# Designing an antibody Fv against ribosomal protein bS18

The target is small ribosomal subunit protein bS18 from Actinomycetes.

Target sequence: MSPRRADRKPLKPRPNPLDQAGITYIDYKDVGLLRTFLSDRGKIRSRRVTRVTVRQQRQLARAVKNAREMALLPYAPR

Starting heavy chain (HC) and light chain (LC), each numbered sequentially: VH: QVQLVQSGAEVKKPGSSVKVSCKASGGDFTKNPFHWVRQAPGQGLEWIGRIDPKDGETNYNQKFKGRATITADKSTSTAYMELSSLRSEDTAVYYCARGSESSGTSLTYWGQGTLVTVSS VL: QIQLTQSPSSLSASVGDRVTITCSASSSVRWLYWYQQKPGKAPKAWIYYNSFRESGVPSRFSGSGSGTDYTLTISSLQPEDFATYYCQQIYNAAYTFGGGTKVEIK

Co-folded model of the target and the binder:
Amino acid sequence: MSPRRADRKPLKPRPNPLDQAGITYIDYKDVGLLRTFLSDRGKIRSRRVTRVTVRQQRQLARAVKNAREMALLPYAPR
Amino acid sequence: QVQLVQSGAEVKKPGSSVKVSCKASGGDFTKNPFHWVRQAPGQGLEWIGRIDPKDGETNYNQKFKGRATITADKSTSTAYMELSSLRSEDTAVYYCARGSESSGTSLTYWGQGTLVTVSS
Amino acid sequence: QIQLTQSPSSLSASVGDRVTITCSASSSVRWLYWYQQKPGKAPKAWIYYNSFRESGVPSRFSGSGSGTDYTLTISSLQPEDFATYYCQQIYNAAYTFGGGTKVEIK
Repeated sequence: MSPRRADRKPLKPRPNPLDQAGITYIDYKDVGLLRTFLSDRGKIRSRRVTRVTVRQQRQLARAVKNAREMALLPYAPR
Repeated sequence: QVQLVQSGAEVKKPGSSVKVSCKASGGDFTKNPFHWVRQAPGQGLEWIGRIDPKDGETNYNQKFKGRATITADKSTSTAYMELSSLRSEDTAVYYCARGSESSGTSLTYWGQGTLVTVSS
Repeated sequence: QIQLTQSPSSLSASVGDRVTITCSASSSVRWLYWYQQKPGKAPKAWIYYNSFRESGVPSRFSGSGSGTDYTLTISSLQPEDFATYYCQQIYNAAYTFGGGTKVEIK
């Protein structure tokens, strides 16, 4: 049972996972990395969830697009 | 296919230094960082540090900061780890390791290991 | 620096058993990796990004977990699976390994 909101301590900001891992370039060939940022439906998760910078989110989107065009990732079902 | 070949075993006295080499072949030398990991007899794995050969940027386990120096030579496709002020507890097998193209942060390729023995 | 605590430190199991190894981090991590090591050999990368199997890793191995608590599960232990397994994480570009779990034949 989750604690009541009034009883909760503030959560520490979750660190940026790309910076934490020392990843400076998002390679479209690193499909495993890309998948960690996708939902079950294959959509890139929002920055609230990914915790990456705006610039990194744009790099992620480009890498996912490139991976789909190169048949390394499927296109999102819709 | 990436291969990592390390220099041979060394026997050293306390207080001296050792420099272990790791020559890479196959793949792009500058693609992924070189990592150094050691394992004392009967014990677990311990990360020493890494170097990104693209720009020479290094990161070290705080335990080894000041004693370990990791370098890379693009012209020979070789990474080096030097450990100074050796003590008996530095006796271990020293490995170099690198990630792969599809899992760059996973240590996919490992050298054969270099036994460094520190004894008086 | 984040510490990884593996449990148990060793276990004995029979061929065909389901084996679960745990790895607890001192604070939340995003990606956890697993390695297999046999005596006298270098470690082999086994699981990456929490749950992806490295090439050649049998499907009986699965990684799971998030935050601070992670598991490696072997659904039906085979003779070639007797080895020591290490978890590993990255924080501020620093790599940390767990203490290892030795899986032995009963």

All structures and binding effects described here are computed predictions, not measurements.

## 1. HC position 50

Q: HC R50, in CDR-H2, only grazes target A21 and G22. What does R to I at position 50 do?

A: The design is a far poorer predicted binder, with no reliable pose. Arginine's reach or charge may matter, though its faint contacts do not explain so large a loss.

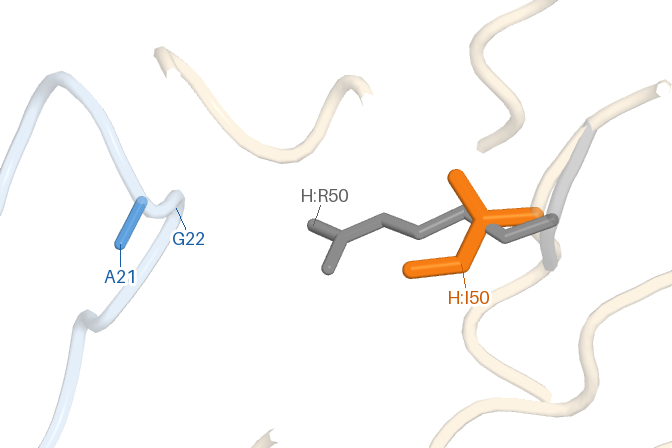
HC R to I at position 50, overlaid on the earlier pose, with the old side chain gray, the new one orange and target A21 and G22 blue. Dashes in these pictures mark polar contacts in a single prediction; the text counts only contacts that most of the models share.

## 2. HC position 50 and LC aromatics

Q: LC W31 (CDR-L1) rests against target P17, A21, L33, T36 and F37. In CDR-L2, Y49 hydrogen-bonds to target D30 and touches G32, L33 and T36, while LC F52 meets target G32 and R35. What if LC W to Y at position 31, Y to Q at 49 and F to Y at 52 accompany HC R to T at 50?

A: A far poorer predicted binder results, without a dependable pose. Lost aromatic packing is plausible, but no single mutation can be blamed.

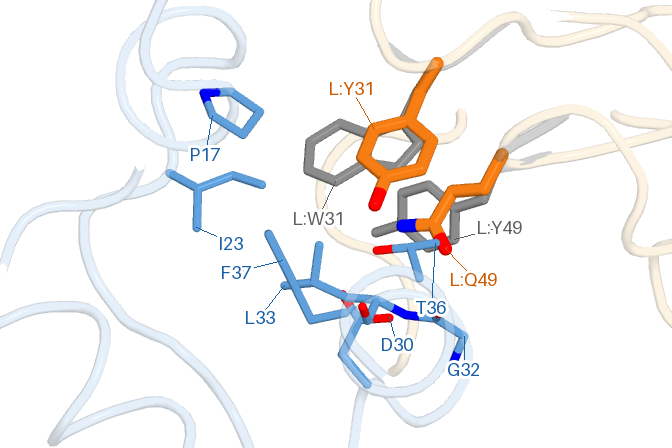
LC W to Y at position 31 and Y to Q at 49, overlaid on the earlier pose near target P17, D30, L33 and T36.

## 3. HC position 104

Q: HC G104, in CDR-H3, hardly reaches target D30. How does G to S at position 104 fare?

A: It is a better predicted binder and becomes the best design so far. HC S104 hydrogen-bonds to target D30 through backbone and side chain, probably because a small hydroxyl suits that carboxylate. HC R50 also gains packing and a hydrogen bond with target G22, although some LC contacts with target R35 and T36 disappear.

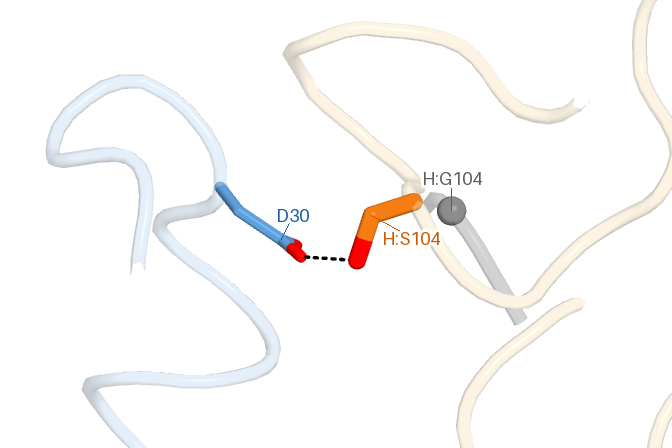
HC G to S at position 104, beside target D30.

## 4. LC position 91

Q: LC Y91, in CDR-L3, lies against target Q20. What follows from Y to S at position 91?

A: Predicted binding is about the same, and tyrosine stays. Serine only brushes target Q20 and HC R50 releases target G22, but LC contacts with target R35 and T36 return, perhaps compensating.

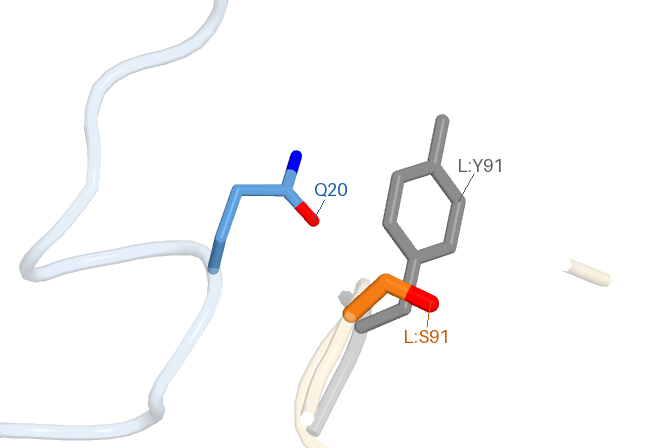
LC Y to S at position 91, beside target Q20.

## 5. CDR-H3, CDR-L2 and CDR-L3

Q: HC S102 grazes target K29 and D30, and LC Y49 contacts target D30, G32 and L33. LC I90 touches target A21, and LC A93 shares a backbone hydrogen bond with target Q20. What comes of HC S to T at position 102 with LC Y to T at 49, I to V at 90 and A to D at 93?

A: This is a far poorer predicted binder that cannot be placed reliably. Shorter side chains at LC 49 and 90 may sacrifice packing, though neither mutation is isolated.

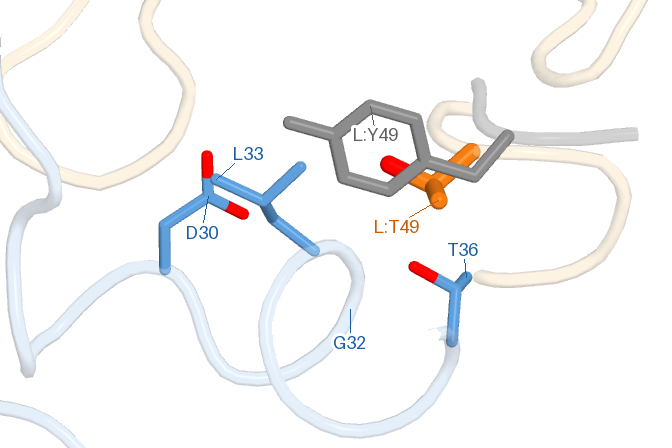
LC Y to T at position 49, near target D30, G32, L33 and T36.

## 6. LC position 31

Q: LC W31 now covers target A21, L33, T36 and F37. What does W to I at position 31 do?

A: It makes a far poorer predicted binder, with no trustworthy pose. Isoleucine is hydrophobic too, but probably too small to span this patch.

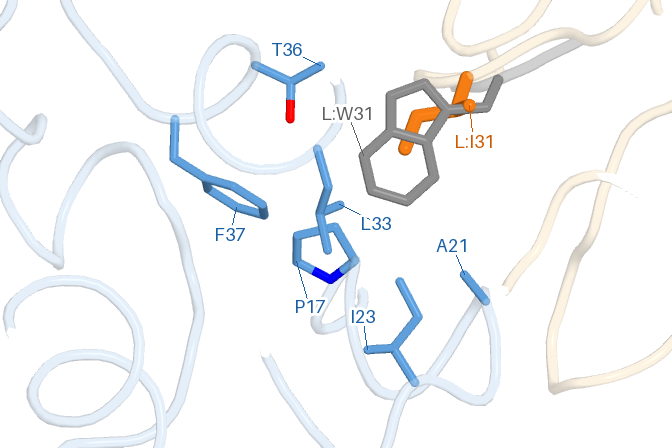
LC W to I at position 31, facing target A21, L33, T36 and F37.

## 7. CDR-H2, CDR-L2 and CDR-L3

Q: HC R50 bonds to target G22 and LC Y49 to target D30, while LC Y91 and N92 contact target Q20. How does HC R to D at position 50 fare with LC Y to A at 49, Y to N at 91 and N to S at 92?

A: Predicted binding is far poorer, and no convincing pose emerges. Disturbing several contact sites together is a likely cause.

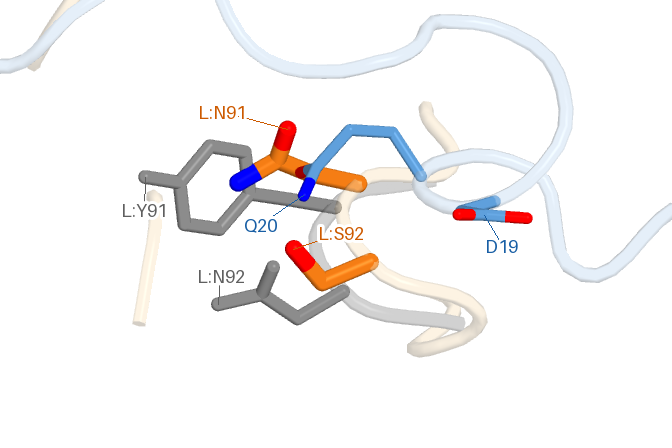
LC Y to N at position 91 and N to S at 92, overlaid on the earlier pose near target D19 and Q20.

## 8. LC position 92

Q: LC N92 hydrogen-bonds to target Q20 through backbone and side chain. What about N to E at position 92?

A: The design is a poorer predicted binder. Glutamate scarcely meets target Q20. Contacts elsewhere change as in design 4, which suggests that the lost hydrogen bonds to Q20 make the difference.

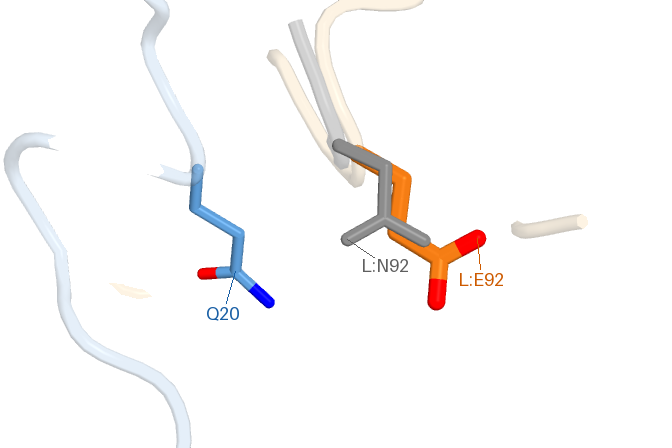
LC N to E at position 92, beside target Q20.

## 9. CDR-H3, CDR-L1 and CDR-L3

Q: HC T105 touches target I23, and LC R30 touches target P17 near the like-charged R14. LC W31 covers the target's L33 patch, and LC N92 bonds to target Q20. What follows from HC T to I at position 105 with LC R to T at 30, W to T at 31 and N to L at 92?

A: The result is a far poorer predicted binder with an uncertain placement. Given design 6, losing tryptophan could be enough, though the other mutations may contribute.

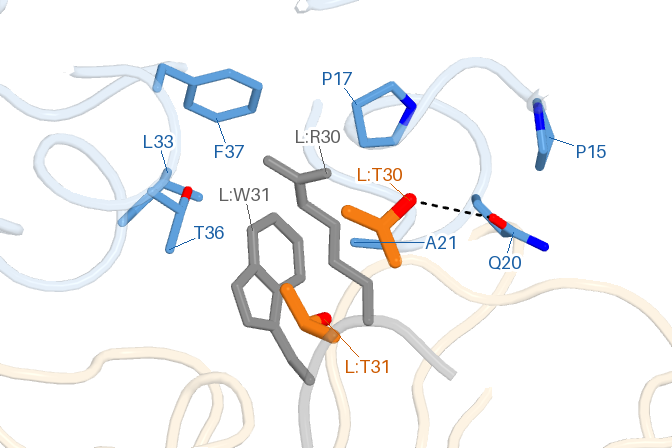
LC R to T at position 30 and W to T at 31, near target P17, A21, L33 and T36.

## 10. HC position 101

Q: HC E101, in CDR-H3, forms a salt bridge with target K29 and a backbone hydrogen bond with D30, close to the target's acidic D27. What does E to D at position 101 do?

A: It gives a comparable predicted binder and is not kept. Aspartate retains the salt bridge and adds packing against target D27, but loses the backbone bond. Repulsion from D27 presumably persists.

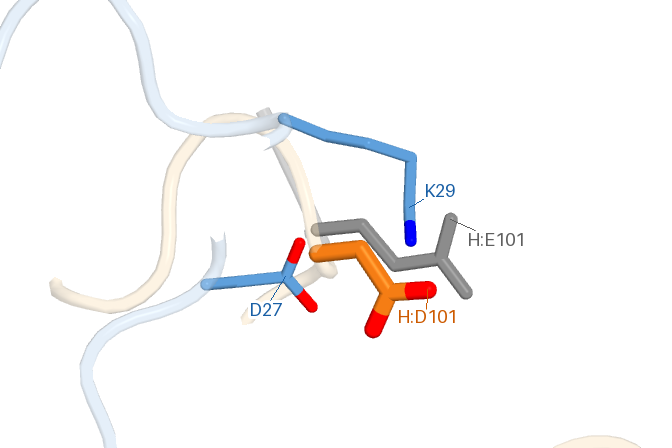
HC E to D at position 101, beside target D27 and K29.

## 11. HC position 101 again

Q: HC E101 still pairs with target K29 near D27. What does E to S at position 101 do?

A: A better predicted binder emerges and becomes the best design so far. Serine hydrogen-bonds to target D27, keeping the K29 packing and the D30 backbone bond. Replacing repulsion with a hydrogen bond seems to outweigh the lost salt bridge.

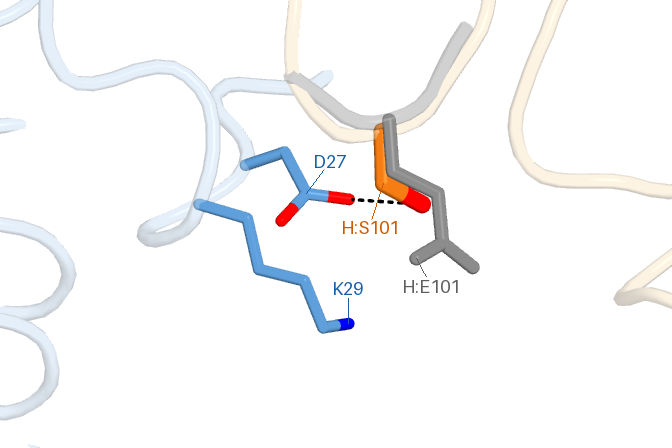
HC E to S at position 101, beside target D27 and K29.

## 12. HC 54 and 57, LC 52 and 94

Q: HC K54 (CDR-H2) grazes target T24 and LC F52 touches target G32, while HC E57 and LC A94 lack steady contacts. What comes of HC K to V at position 54 and E to K at 57, with LC F to N at 52 and A to L at 94?

A: The design is a better predicted binder, and all four mutations carry forward. HC V54 and the unchanged HC D52 now pack against target T24, while the other new residues make no lasting contact. Valine may suit threonine's methyl group, but the credit cannot be assigned.

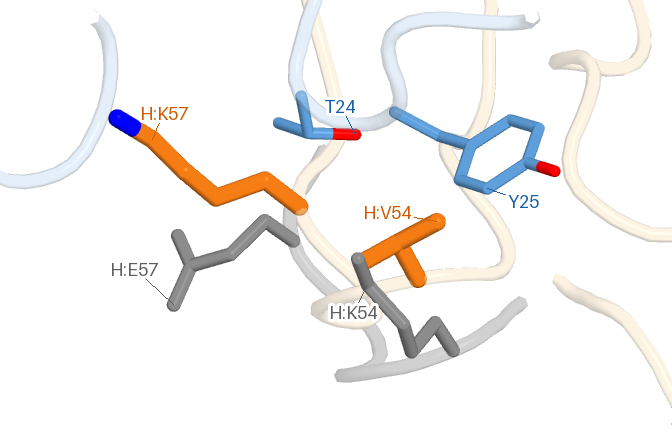
HC K to V at position 54 and E to K at 57, with target T24 and Y25.

## 13. LC position 49

Q: LC Y49 hydrogen-bonds to target D30 and lies across D30, G32 and L33. How does Y to Q at position 49 fare?

A: It is a poorer predicted binder than the best design so far. Glutamine loses the bond and merely skims target G32 and L33, probably because it lacks the ring's breadth and reach.

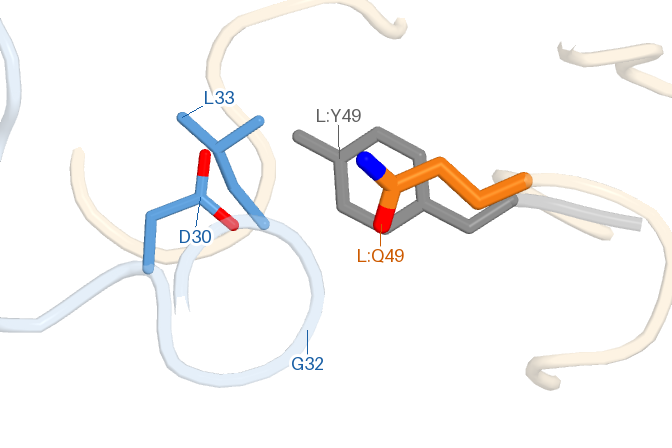
LC Y to Q at position 49, near target D30, G32 and L33.

## 14. HC 101 and 102, LC 30 and 49

Q: HC S101 bonds to target D27, and HC S102 grazes target K29 and D30. LC R30 touches target P17, and LC Y49 bonds to target D30. What about HC S to G at position 101 and S to M at 102, with LC R to K at 30 and Y to F at 49?

A: Together they give a far poorer predicted binder, lacking a reliable pose. Removing the hydroxyls that serve target D27 and D30 is one possible cause.

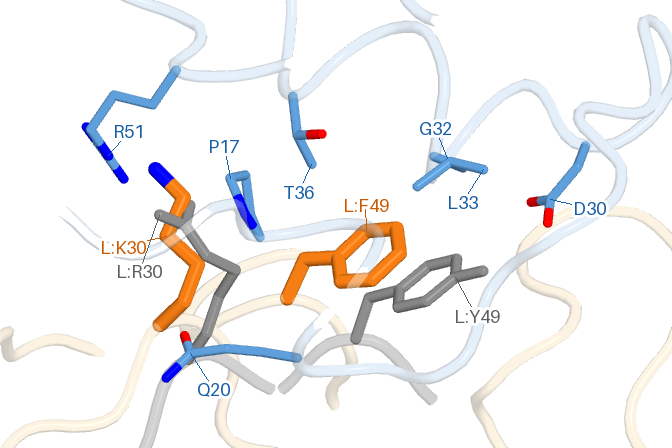
LC R to K at position 30 and Y to F at 49, near target P17, D30, G32 and L33.

## 15. HC 101 and 103, LC 30 and 93

Q: HC S101 bonds to target D27 and D30, and HC S103 brushes target D30. LC R30 meets target P17, and LC A93 bonds to target Q20. What follows from HC S to F at position 101 and S to K at 103, with LC R to Y at 30 and A to Q at 93?

A: Predicted binding is far poorer, and the pose shifts. LC Y30 bonds to the backbone of target P15 and LC Q93 touches target G22. However, HC F101 rests on target D27 without serine's hydrogen bonds, and HC K31 and R50 lose target Y25 and G22. These HC losses may outweigh the gains.

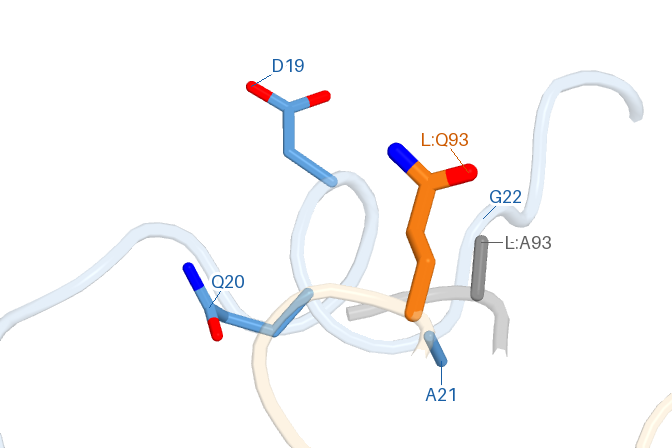
LC A to Q at position 93, near target D19, Q20, A21 and G22.

## What this target wants

Design 12 is the best overall: VH: QVQLVQSGAEVKKPGSSVKVSCKASGGDFTKNPFHWVRQAPGQGLEWIGRIDPVDGKTNYNQKFKGRATITADKSTSTAYMELSSLRSEDTAVYYCARGSSSSSTSLTYWGQGTLVTVSS VL: QIQLTQSPSSLSASVGDRVTITCSASSSVRWLYWYQQKPGKAPKAWIYYNSNRESGVPSRFSGSGSGTDYTLTISSLQPEDFATYYCQQIYNALYTFGGGTKVEIK

It is a far better predicted binder than the start, with a moderately confident interface. Its new residues are HC V54, K57, S101 and S104, and LC N52 and L94.

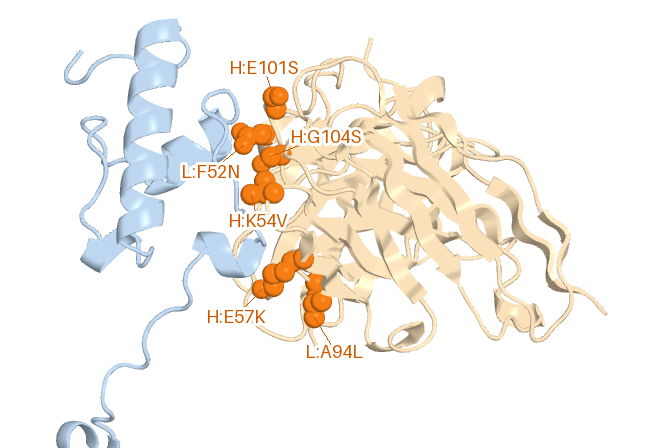
The final complex, with the target pale blue, the binder pale orange and side chains that differ from the start as orange spheres.

The predictions favor large LC aromatics: tryptophan at 31 over target A21, L33 and T36, and tyrosine at 49 against target D30, G32 and L33. Facing the target's acidic D27 and D30, they favor small, neutral hydrogen-bond donors, namely serines at HC 101 and 104.

They also favor keeping HC R50 beside target G22 and LC N92 at target Q20. Compact packing from HC 54 onto target T24 may help, although that mutation is never isolated.

The predictions argue against shrinking LC W31 or Y49, replacing HC R50, putting glutamate at LC 92, or leaving an acid at HC 101, even one that forms a salt bridge.